User: The target is a cytidine deaminase from Thalassotalea: MENIDALVSAAKVAYKNAYAPYSQFQVGASLMTKDQQIFNGCNVENASYGLGVCAERNCIANAVVMGNQTFEHLVVYTEQEKLTPPCGACRQVIAEFMPEDGKVTSVNHLNQQKHWSVADLLPDAFLSKDLI
The starting design is an 80-residue minibinder: SLRKYLDEIFKEEVEAIRQELRKITDLEDKLKYLEKQMEYARQQIKKYKNPEVRDMFAQLFAVALMMYQQVKQELKQLYA

Backbone model:
Amino acid sequence: MENIDALVSAAKVAYKNAYAPYSQFQVGASLMTKDQQIFNGCNVENASYGLGVCAERNCIANAVVMGNQTFEHLVVYTEQEKLTPPCGACRQVIAEFMPEDGKVTSVNHLNQQKHWSVADLLPDAFLSKDLI
Amino acid sequence: SLRKYLDEIFKEEVEAIRQELRKITDLEDKLKYLEKQMEYARQQIKKYKNPEVRDMFAQLFAVALMMYQQVKQELKQLYA
């Protein structure tokens, strides 16, 4: 099984467990570390919109809890026809943990994929290097 | 629908793996069991032609792989 196939399958597993009763919009995410470990996460909504957590953030948090802070590939799975990139808030979190040449992939239920680098998503990202 | 039926089978298979892992106390024996589950899933992918069935087993493989990685991490911490 190729690395991308394992990532997509992990994101689908997370997607099925998403807690999205308010939007009915489930999202699954997965990521791969440099040493090829895979973590996943799903969106977890709240009746108070500000307390919801997106799949990408939950996926990253899962990996960080397990001692991983550098990721090379992040996959997002949704069941919509349009392949959209992560939202702006998630892009900033992604940029915190992924190198500029890191890969981000959106996948849908039609097995269509779209790819970006982190640099494509946040060309002028505010990063820890800016705080010197 | 077939998709919904396969999702229920998937949930049952994952729960069966969890139940077997709870019976195993030795971490290296857990790794051996999970390697068998990954190989089983890989063989089922080859056996079936229907893409939805193959996708269910690909998801089962991904679950077993993530569990395997967790057990490996636990084993490393035990000897750290």
How does it sit?

Advisor: All structures and outcomes here are computed predictions, not measurements. The binder's third helix lays Q59, A62 and V63 against a target helix bearing S9, A10, K12 and V13. Binder M66 and Q69 reach the target strand spanning Q36 to N40, while F61 touches target M1 and Q73 touches target M66. Binder F10, from the first helix, covers target V13 and K16. Binder R3, D7 and D55 form salt bridges with target E79, K16 and K12, respectively.

User: What does Q59L+V63L+M66Q do to the binder?

Advisor: Predicted affinity falls sharply, and no reliable pose emerges. Leucine cannot keep Q59's hydrogen bond to target K16, L63 adds bulk near target V13, and Q66 brings a polar amide to target A10 and I38. Any of these could be responsible.

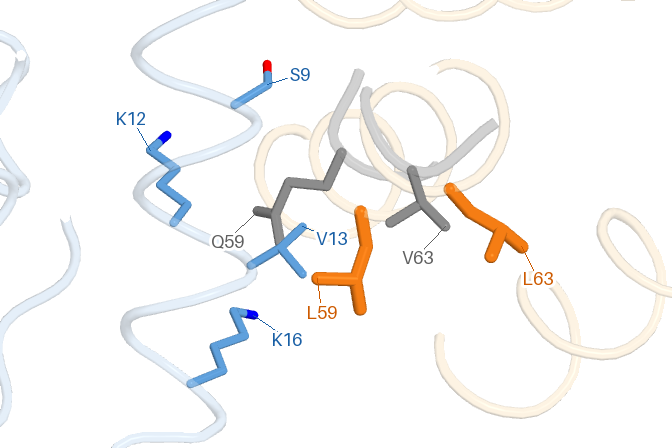
Q59L+V63L by target S9, K12, V13 and K16, with old side chains gray, new ones orange and target residues blue. Only one of the repeated predictions is pictured each time, with dashes for its possible hydrogen bonds; some don't hold up in repeat predictions, and the text doesn't count them.

User: And A58T+F61M?

Advisor: It is strongly disfavored by the calculation, with its placement uncertain. Binder A58 only grazes target M1 and S9, while F61 rests on M1. Losing that ring may matter, as may putting β-branched threonine in a helix.

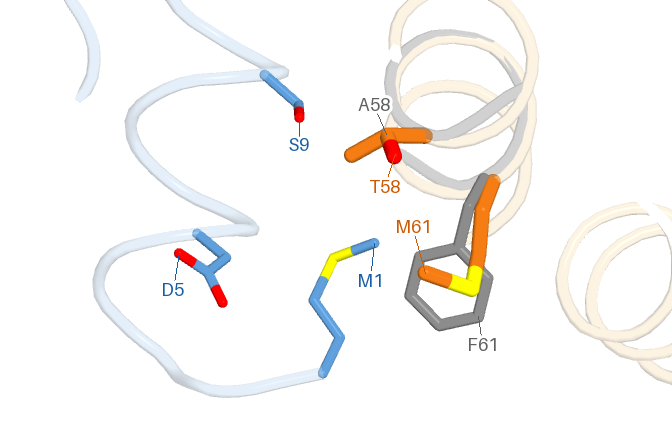
A58T+F61M overlaid on the incumbent's pose, by target M1, D5 and S9.

User: What about A58H+Q69H?

Advisor: This design is far inferior by the score and has no dependable pose. Binder Q69 hydrogen-bonds to the backbone of target Q36 and I38, a geometry histidine may not reproduce, though the larger residue at 58 could also interfere.

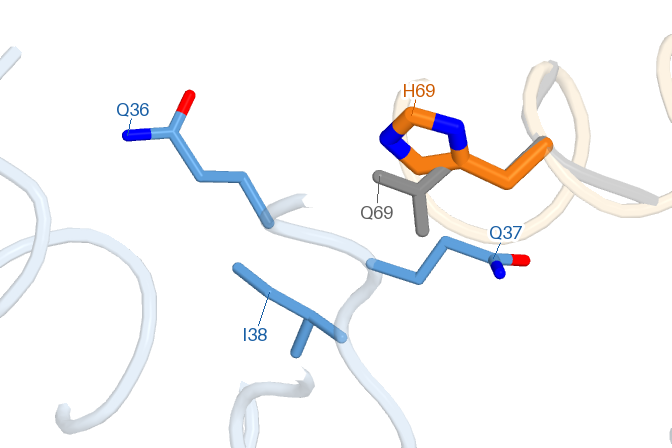
Q69H overlaid on the incumbent's pose, by target Q36, Q37 and I38.

User: How does F10Y+Q69S fare?

Advisor: It is predicted to bind much worse, without a convincing arrangement. Serine is probably too short to reach the target backbone as Q69 does, and tyrosine adds a hydroxyl to the ring covering target V13 and K16.

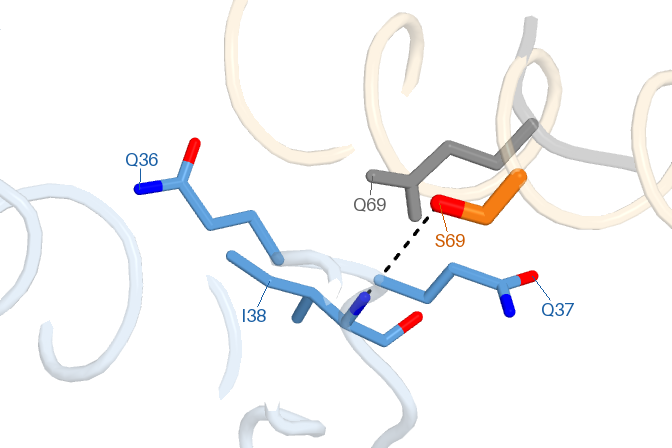
Q69S by target Q36, Q37 and I38.

User: And D26S+Q59M+A62V?

Advisor: Predicted affinity rises greatly, making this the incumbent. Binder M59 gives up glutamine's hydrogen bond to target K16 and its contact with S9, but lies along target K12, V13 and K16. Binder V62 keeps target S9 and A10 and adds A6. Fuller nonpolar packing plausibly explains the gain, even though binder R3 now nears the like-charged target K16. Position 26 is in a binder loop without lasting contact, and no substitution can be credited alone.

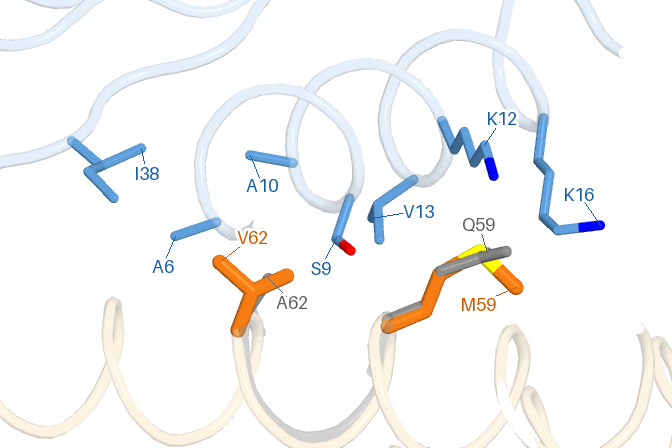
Q59M+A62V by target A6, S9, A10, K12, V13 and K16.

User: What happens with I45R+V63A?

Advisor: It is about level by the score, so the incumbent stays. Binder position 45, in the second helix, goes from brushing target M1 to a salt bridge with D5, while A63 loses valine's contact with target V13. Binder V62 gains target M1, and binder M66 trades target A10 for F39. Gains and losses may cancel.

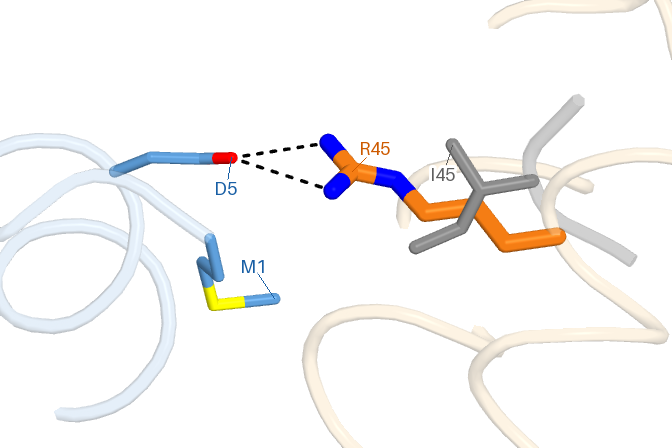
I45R by target M1 and D5.

User: And M66K+Q69T?

Advisor: It underperforms heavily in silico and finds no trustworthy pose. Lysine brings charge where binder M66 meets target A10, I38 and N40, and threonine likely lacks Q69's reach to the strand.

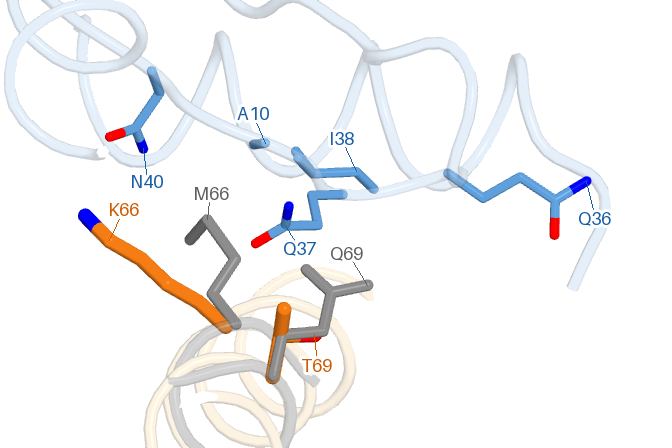
M66K+Q69T overlaid on the incumbent's pose, by target A10, Q36, Q37, I38 and N40.

User: What about D7E+V62G+L65G?

Advisor: The calculation strongly disfavors it and leaves the pose unresolved. Glycine removes V62's packing on target A6, S9 and A10 and L65's faint contact with target I38, and may loosen the helix. E7 retains the charge that pairs D7 with target K16, making it a less obvious cause.

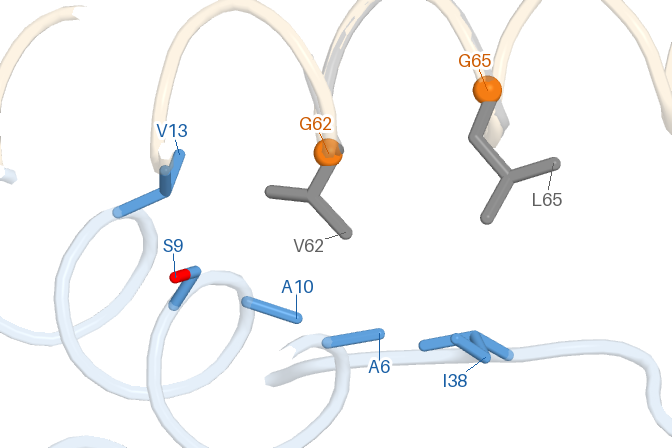
V62G+L65G overlaid on the incumbent's pose, by target A6, S9, A10, V13 and I38.

User: And F61L+V62F?

Advisor: Predicted binding is much worse, with no clear docking. Phenylalanine may be too large for valine's place against target A6, S9 and A10, while leucine removes the ring lying on target M1.

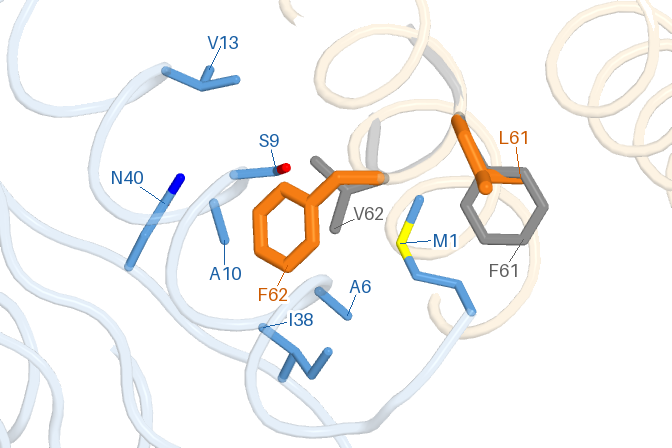
F61L+V62F overlaid on the incumbent's pose, by target M1, A6, S9 and A10.

User: How does A58V+M66W do?

Advisor: It is far inferior by the score, and its position is uncertain. Rigid tryptophan may not fit where flexible methionine meets target A10, I38 and N40. Valine at 58 also adds bulk near target M1 and S9.

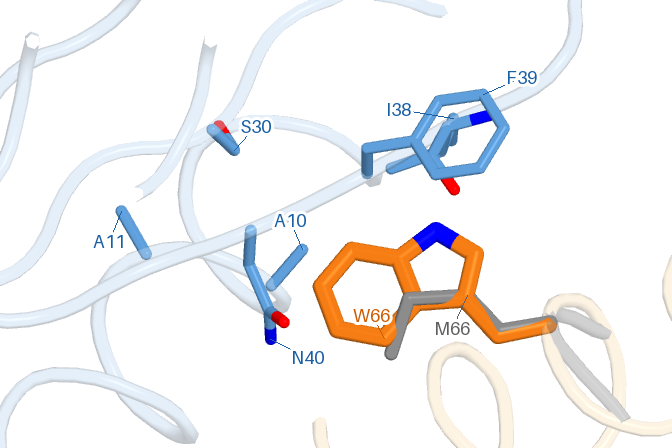
M66W overlaid on the incumbent's pose, by target A10, I38, F39 and N40.

User: And D55L+Q73Y?

Advisor: Predicted affinity falls a long way. Binder L55 still touches target K12 but cannot form a salt bridge. Binder Y73, replacing a glutamine that skims target Q37, contacts target M66, as does binder Q70. That apparently fails to compensate, especially as binder M59 loses target K12 and binder Q69 loses its bond to target Q36.

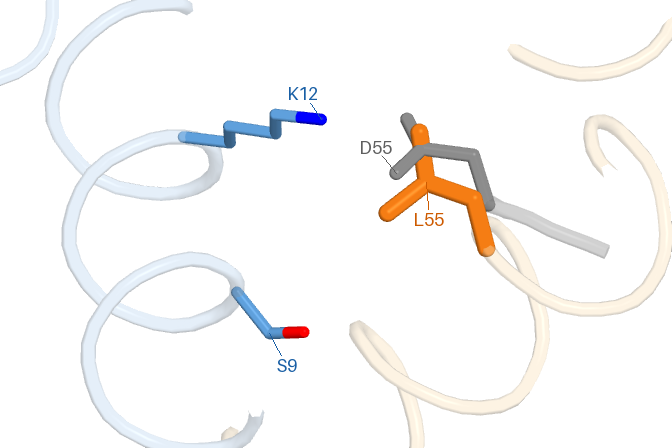
D55L by target S9 and K12.

User: What about D55N+F61Y?

Advisor: This design underperforms by a wide margin in silico. Binder N55 offers target K12 a hydrogen bond instead of a salt bridge, and Y61 stays on target M1. Binder Q73 gains target M66, but Q69 again loses its bond to target Q36. Both substitutions at 55 remove the negative charge, suggesting that it matters, though neither comes alone.

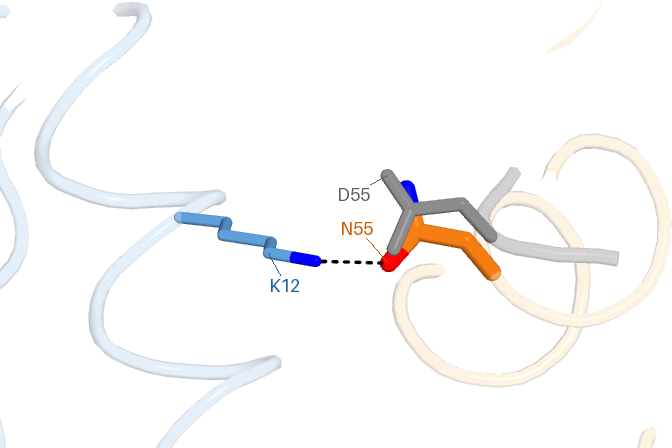
D55N by target K12.

User: And R42E+A58K?

Advisor: It is favored by the calculation and becomes the incumbent. Binder K58 lies against target M1, which alanine only grazes, so its long aliphatic stem may supply useful packing. Binder E42, in the second helix, just brushes M1 where arginine has no lasting contact. Their shares cannot be separated.

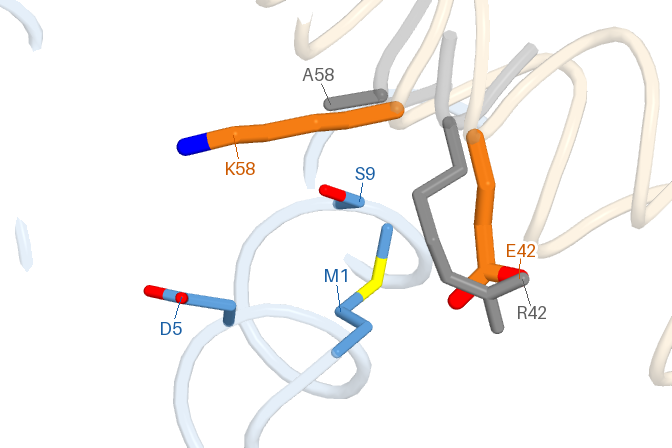
R42E+A58K by target M1, D5 and S9.

User: What does F10L+Q69M do?

Advisor: It is predicted to bind far worse, and no pose is well supported. Methionine cannot replace Q69's hydrogen bonds to the target backbone, and leucine offers target V13 and K16 less surface than F10.

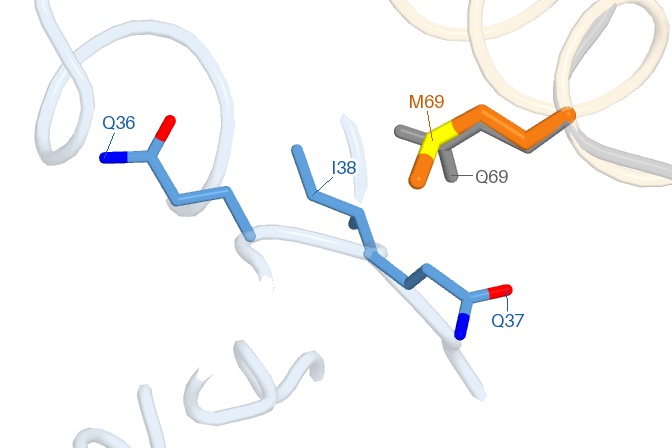
Q69M overlaid on the incumbent's pose, by target Q36, Q37 and I38.

User: And M67S+Q73R?

Advisor: It outperforms the incumbent in silico and replaces it. Binder Q73 has no persistent contact in the preceding design, whereas R73 hydrogen-bonds to target Q37 and lies against F39. That is the likelier source of the gain, since binder position 67 stays off the target, but an indirect effect of S67 remains possible.

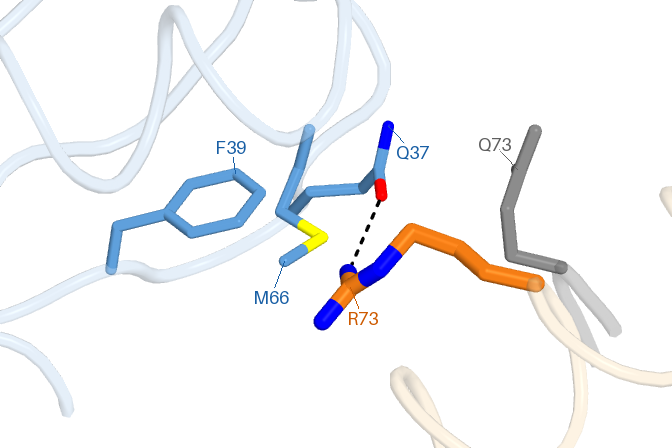
Q73R by target Q37, F39 and M66.

User: What about M66K+R73K?

Advisor: Predicted affinity falls steeply. Binder M66 contacts target I38, F39 and N40, but K66 keeps only N40. Binder K73 gives up target Q37 and F39 for a hydrogen bond to the backbone of target M66. Both lysines thus lose contact with the strand, which probably explains the drop.

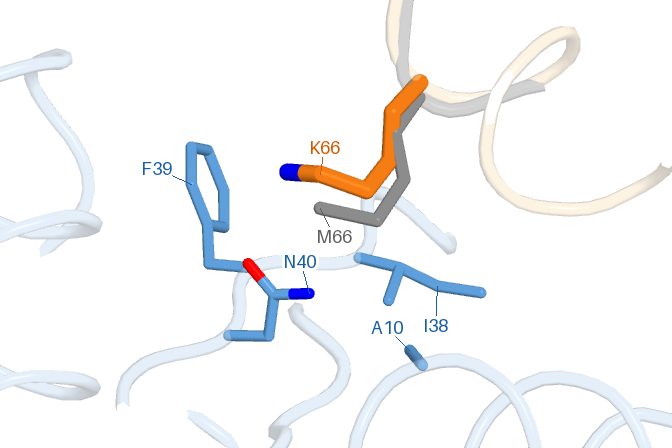
M66K by target A10, I38, F39 and N40.

User: Which design is best overall?

Advisor: The incumbent, carrying D26S+R42E+A58K+Q59M+A62V+M67S+Q73R, is predicted to bind far better than the start, with a confidently modelled interface.
Its sequence is: SLRKYLDEIFKEEVEAIRQELRKITSLEDKLKYLEKQMEYAEQQIKKYKNPEVRDMFKMLFVVALMSYQQVKRELKQLYA

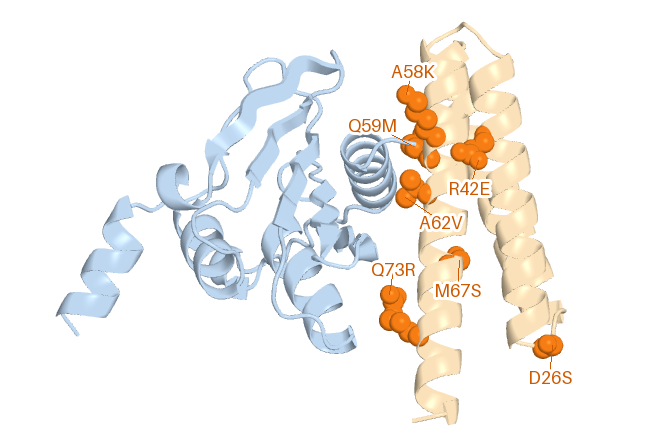
The whole complex, with the target pale blue, the binder pale orange and side chains that differ from the start as orange spheres.

User: What does this target want from a binder?

Advisor: The predictions favor well-fitted nonpolar packing on the target helix from A6 to K16, supplied by binder M59, V62, V63 and F10, with binder K58 and F61 covering target M1. Along the target strand, they favor flexible methionine at binder 66, glutamine at 69 to bond with the backbone, and arginine at 73 to reach target Q37 and F39. The best design also keeps binder R3, D7 and D55 paired with target E79, K16 and K12.

They disfavor designs that replace binder F10, F61, M66 or Q69, neutralize D55, or put glycine or phenylalanine at 62. Because the substitutions come in combinations, each positional preference remains an inference.